# Replacements in a minibinder for the ribonuclease P protein component

The binder covers a patch of the ribonuclease P protein component made up of a helix, nearby strands and the loops around them. The binder itself is a helical miniprotein of 67 residues.

Target sequence: MAFNSIVKFELDFSRKYRITKTKDFIEVYNLGNWFNDPLLDVSVKSNTLGITRLGLSVSKSLGNAHERNLIKRRVRNLFINTKNIKKGWDIVVIPKKKSLETEFKFFRKTFINSLQYLCVIPITTTGLENVNEK

Starting binder sequence: EPDLSPEARRAIRNFAESLRSFREADGEISAEEYRGRAAFFRRFLESNGLYGISLDFLVRELERLVQ

Backbone model:
Amino acid sequence: MAFNSIVKFELDFSRKYRITKTKDFIEVYNLGNWFNDPLLDVSVKSNTLGITRLGLSVSKSLGNAHERNLIKRRVRNLFINTKNIKKGWDIVVIPKKKSLETEFKFFRKTFINSLQYLCVIPITTTGLENVNEK
Amino acid sequence: EPDLSPEARRAIRNFAESLRSFREADGEISAEEYRGRAAFFRRFLESNGLYGISLDFLVRELERLVQ
């Protein structure tokens, strides 16, 4: 896709690719598959929309408004910039307080691991070279 | 095959549920994809202190649980 399409996609993020209805959040929370980690929890549930949406649940107890907005921005940027996320999924991300103390590169690694664990992005073949196959 | 801890058994069942959801959304899982996902999961288990589980066992068990 051309560069202009990428820029337009980012400008439209908050409307099209966000879970906005409380009902939809609750469905992912109650019916989704979970990844639990000290940095963040993630839940995913398939949808029928043909697009993948992001829901952010950032507790007020996580930090002050500036800290919460930083974490929201980190997750949104990761969602936008992670290639090959499968279409047709609702993804809810719940950052935890420890994420405020964590460098972005380690937060990103955990976010990617969550999506691999939840089977919504591909597994790289280089990660499959375990020579002790039995 | 192995003497799996309750923690390992639970982790395997949870991962299989993610694979089942993947199959239901995206269609049949090839043998190559099962092996790739199992290899990732074995490394995930090891990073969480759960060692000694063979790749071949994980592939068979995940296939059985996902059906």

All structures and effects described here come from computation, not experiment. Each round makes replacements in the best binder so far, called the baseline, and compares the variant with it.

## Round 1: F15V

Would F15V be expected to mature affinity?

Result: No, it erodes predicted affinity. Phe15, in binder helix 1, rests against target Tyr117, whereas the valine variant has no reliable pose. Valine is probably too short to stand in for the ring.

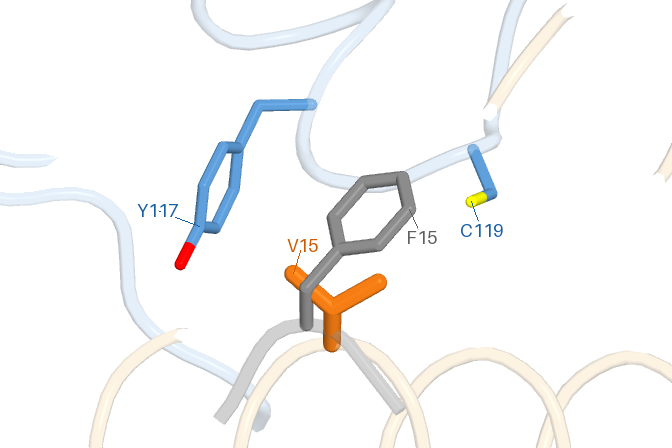
F15V overlaid on the baseline pose, with the old side chain gray, the new one orange, and target Tyr117 and Cys119 blue. Each close-up shows one of several predicted models, with close polar atoms joined by dashes; the discussion ignores those that don't recur across predictions.

## Round 2: F15M+D26E

How well is F15M+D26E predicted to bind, relative to the baseline?

Result: Less well. In binder helix 1, Phe15 meets target Tyr117 and Asp26 forms a salt bridge with target Lys86. Methionine stays hydrophobic and glutamate stays negative, yet the variant cannot be placed confidently. Either change of shape could be responsible.

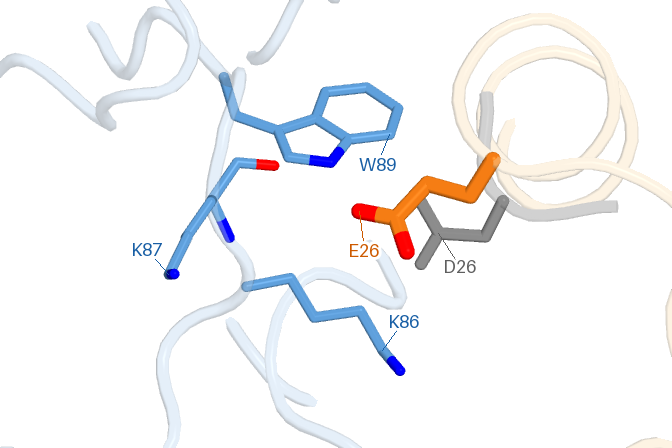
D26E with target Lys86, Lys87 and Trp89.

## Round 3: D26N

Does D26N leave modelled binding better or worse?

Result: Worse. Asparagine is about the size of binder Asp26 but lacks the charge for a salt bridge with target Lys86. That may explain the decline, although the new pose is uncertain.

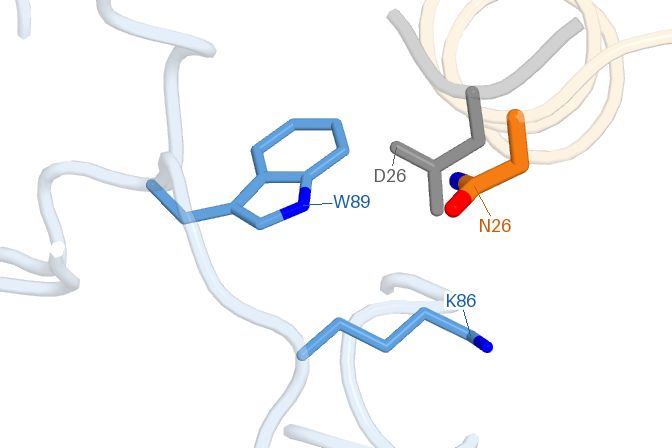
D26N with target Lys86 and Trp89.

## Round 4: E17L+S54W

In what direction, if any, would E17L+S54W move predicted binding?

Result: Downward. Binder Glu17, in helix 1, only grazes target Asn33, and binder Ser54, in a loop, has no consistent partner. Both become hydrophobic and no dependable pose emerges. The old contacts do not explain the loss.

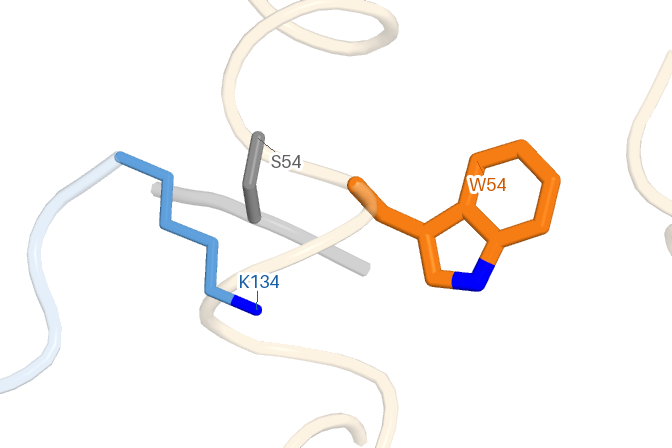
S54W overlaid on the baseline pose, with target Lys134.

## Round 5: R37A+F44K

Should R37A+F44K be a priority when choosing binders to make?

Result: No, computed binding falls. In binder helix 2, Arg37 hydrogen-bonds to the target backbone at Gln116 and Ile121 and lies against Cys119 and Ile123. Binder Phe44 contacts target Phe35 and Tyr117. The variant's pose is unresolved, and either shortening the arginine or putting a charge among aromatic rings could be costly.

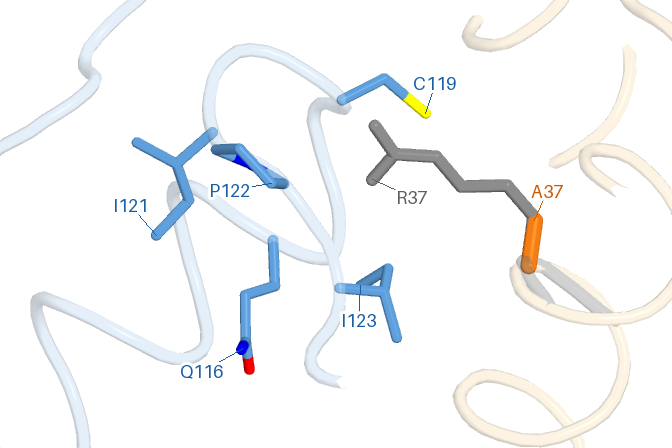
R37A overlaid on the baseline pose, with target Gln116, Cys119, Ile121 and Ile123.

## Round 6: F40R

Would F40R count as affinity-maturing in the model?

Result: No, modelled affinity declines. Phe40, in binder helix 2, nestles against target Gln116, Tyr117 and Ile123. The arginine variant has no trustworthy pose, perhaps because a charge suits this largely nonpolar contact poorly.

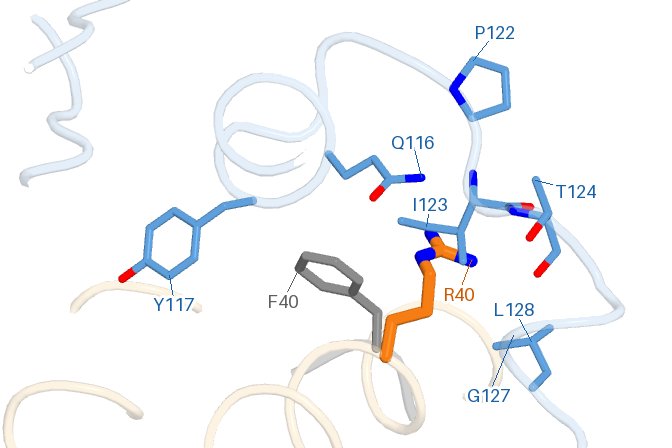
F40R overlaid on the baseline pose, with target Gln116, Tyr117 and Ile123.

## Round 7: N14A

Is the N14A variant expected to bind better than the baseline, or less well?

Result: Less well. Asn14, in binder helix 1, only brushes target Tyr117, and the alanine variant cannot be positioned reliably. So light a contact offers no clear explanation.

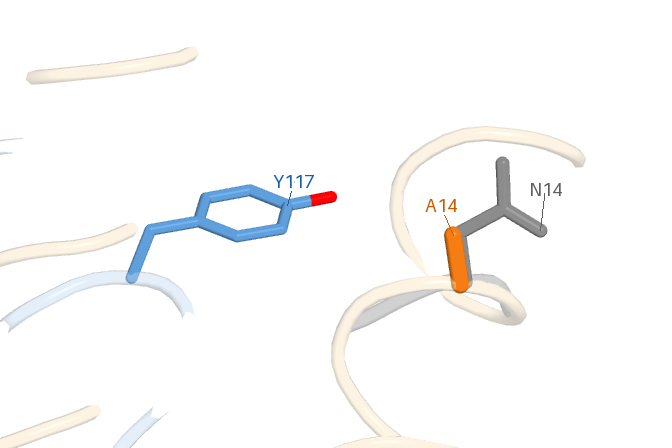
N14A overlaid on the baseline pose, with target Tyr117.

## Round 8: D26L

Is predicted binding better or worse with D26L?

Result: Worse. Leucine cannot reproduce the salt bridge from binder Asp26 to target Lys86, and its pose is uncertain. Together with D26N, this suggests that the negative charge matters. The starting design remains the baseline.

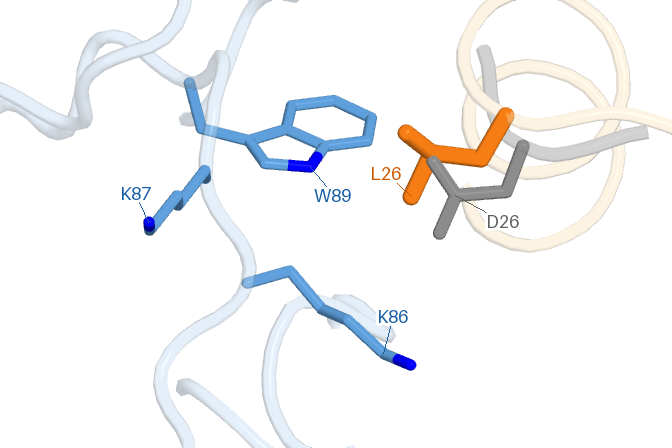
D26L with target Lys86, Lys87 and Trp89.

## Round 9: F22A

Which way, if at all, does F22A move computed binding?

Result: Sharply upward, and F22A enters the baseline. Phe22, in binder helix 1, presses against target Lys86 and Cys119, while alanine just skims those residues and Trp89. Binder Asp26 now packs against target Lys86 as well as pairing with its charge.

The ring may have been crowding this spot. Relieving that apparently outweighs two costs for binder Arg37, which loses its hydrogen bond to target Gln116 and sits near the like charge of target Lys86.

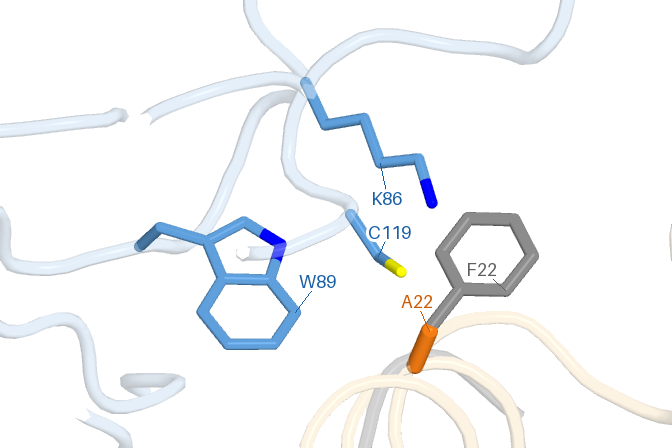
F22A with target Lys86, Trp89 and Cys119.

## Round 10: N14H

Does N14H deserve priority for synthesis?

Result: No, predicted binding falls steeply. Binder Asn14 lightly touches target Tyr117, but histidine finds no lasting contact. The pose shifts and binder Asp26 loses its packing against target Lys86, so the larger side chain may disturb how the whole binder sits.

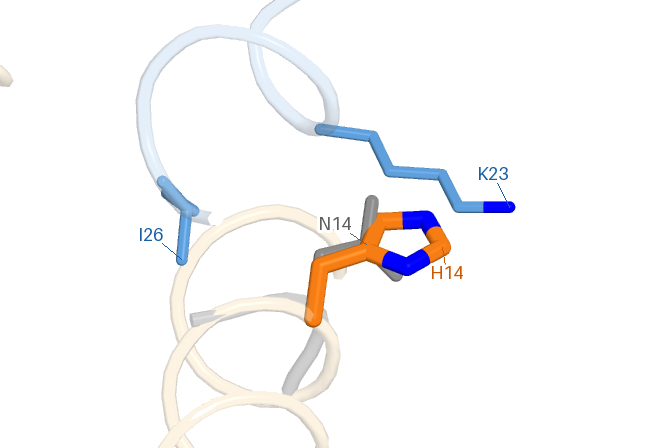
N14H with the old binder overlaid on the new pose, alongside target Lys23 and Ile26.

## Round 11: G36H+R37Y

Is G36H+R37Y predicted to mature affinity?

Result: No, it greatly erodes predicted affinity. In binder helix 2, Gly36 grazes target Ile123, and histidine adds only a faint touch on Thr125. Binder Tyr37 keeps arginine's packing against target Cys119 and Ile123 but loses the hydrogen bond to the Ile121 backbone. That loss is a plausible cause, though the two replacements cannot be separated.

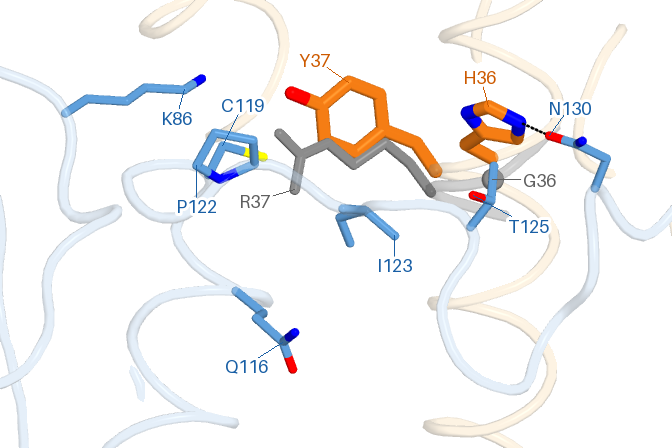
G36H+R37Y with target Cys119, Ile123 and Thr125.

## Round 12: R37F

How well does the R37F variant bind in the model, compared with the baseline?

Result: Far less well. No convincing pose is found. Phenylalanine offers a packing surface but cannot donate the hydrogen bond that binder Arg37 gives to target Ile121, which suggests that bulk alone is insufficient here.

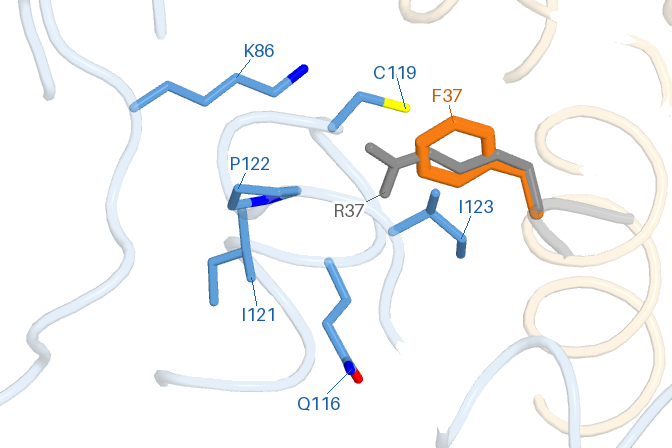
R37F overlaid on the baseline pose, with target Cys119, Ile121 and Ile123.

## Round 13: L55Y

Does L55Y leave expected binding better or worse?

Result: Much worse. Leu55, in binder helix 3, has no regular target contact, whereas tyrosine reaches target Glu133. Binder Arg37 regains its bond to target Gln116, but binder Asp26 stops packing against target Lys86. The contacts do not fully explain so large a drop, though the fit around that lysine may matter more than the additions.

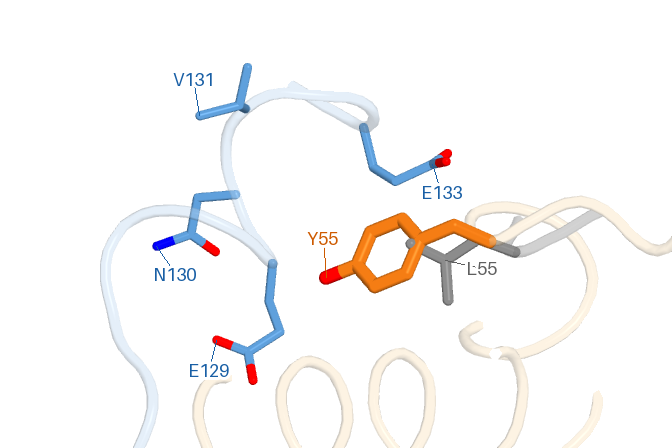
L55Y with target Glu129, Asn130, Val131 and Glu133.

## Round 14: E17R

In what direction, if any, does E17R shift modelled binding?

Result: Upward, so E17R joins F22A in the baseline. Binder Glu17 scarcely reaches Asn33 on a target strand, while arginine forms a hydrogen bond with it. The longer side chain and its several donor groups probably suit that amide better.

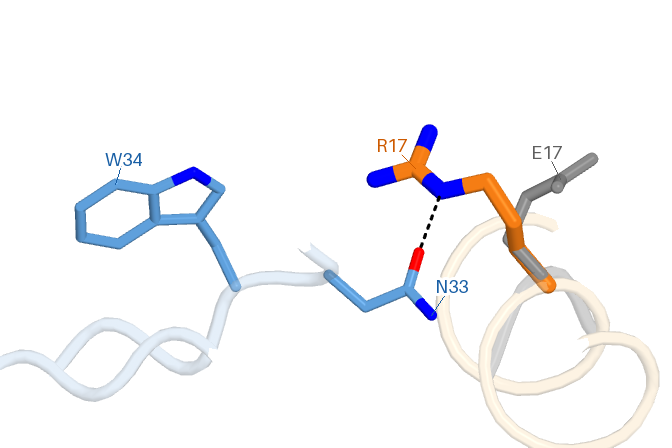
E17R with target Asn33 and Trp34.

## Round 15: A11Y+N48R

Should A11Y+N48R be prioritized among binders to make?

Result: Yes, predicted binding rises, and both replacements enter the baseline. In binder helix 1, Tyr11 only brushes target Tyr117, as alanine does. In helix 2, Asn48 lacks a stable partner, but arginine hydrogen-bonds to the backbone of target Asn36 and forms a salt bridge with target Asp37.

Elsewhere, binder Asn14 gains a hydrogen bond and packing with target Tyr117, and binder Phe40 reaches target Asn113. The new charge pair is a plausible contributor, but neither replacement is tested alone.

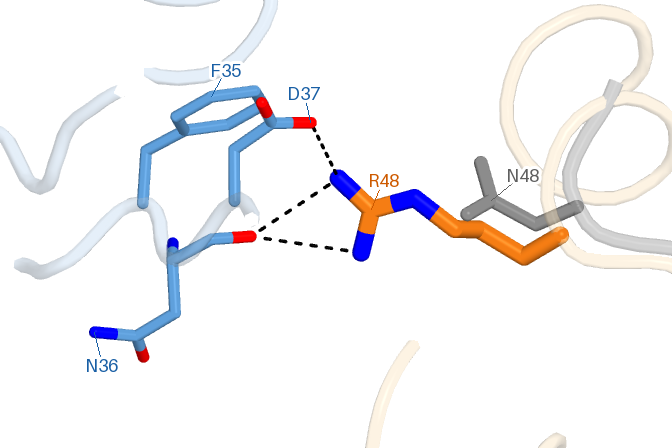
N48R with target Phe35, Asn36 and Asp37.

## Round 16: F40V

Would F40V be an affinity-maturing replacement, as computed?

Result: No, computed affinity weakens. Binder Phe40 spans Asn113, Gln116 and Tyr117 on the target helix, whereas valine reaches only Gln116. Binder Asn14 also loses its bond and packing with target Tyr117. With F40R, this suggests that the position needs both size and nonpolar character.

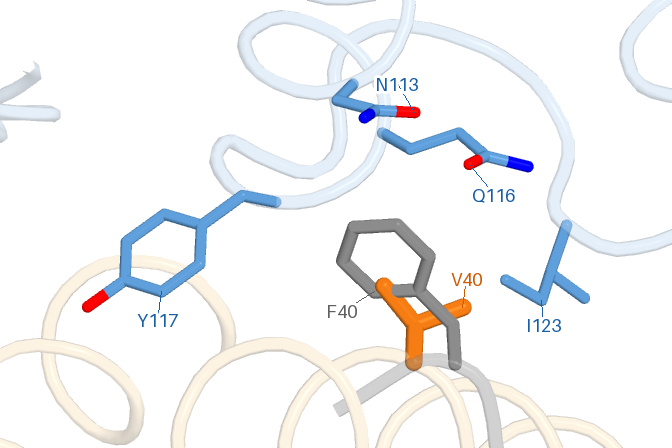
F40V with target Asn113, Gln116, Tyr117 and Ile123.

## Round 17: R37I

Is the R37I variant predicted to bind less well than the baseline, or better?

Result: Less well. Isoleucine removes the like charge near target Lys86 and still meets Ile123, but gives up the Cys119 contact and the Ile121 hydrogen bond. Binder Phe15, Ala25 and Phe40 lose packing with target Cys119, Trp89 and Asn113, respectively. A new bond from binder Asn14 to the backbone of target Trp34 apparently does not compensate.

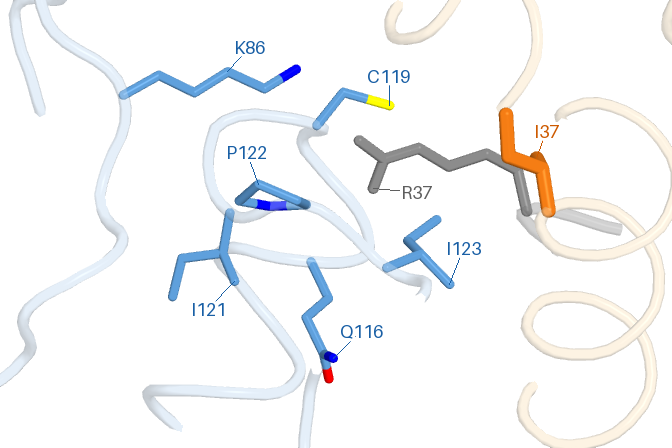
R37I with target Lys86, Cys119, Ile121 and Ile123.

## The best design

The best design carries A11Y+E17R+F22A+N48R. It has a confidently modelled interface and is predicted to bind far better than the start.

Final binder sequence: EPDLSPEARRYIRNFARSLRSAREADGEISAEEYRGRAAFFRRFLESRGLYGISLDFLVRELERLVQ

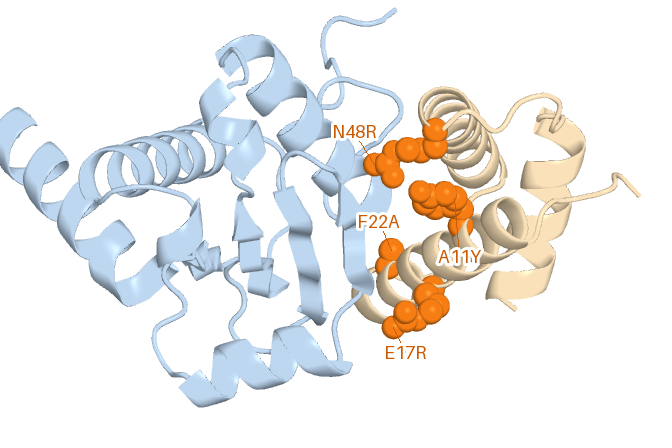
The whole final complex, with the target pale blue, the binder pale orange, and side chains that differ from the start as orange spheres.

## What this target wants from a binder

The predictions favor aromatic packing around target Tyr117, supplied by binder Phe15, Phe40, Phe41 and Phe44. Binder Ser18, Leu19, Ser21 and Ala25 extend the interface to target Leu118, Cys119, Asn33 and Trp89, respectively, although these four and Phe41 are never varied.

Around that center, the favored binder side chains are polar: Asp26 for target Lys86, Arg37 for the target Ile121 backbone, Arg17 for target Asn33 and Asn14 for target Tyr117. Binder Arg48 pairs with target Asp37, but its benefit is seen only alongside binder Tyr11. At binder position 22, a small alanine is strongly preferred to phenylalanine.

The predictions argue against shrinking binder Phe15 or Phe40, putting a positive charge at position 40, neutralizing Asp26, or trading Arg37 for a hydrophobic residue. They also disfavor alanine or histidine at binder position 14 and tyrosine at 55, so a position with little target contact is not necessarily free to change.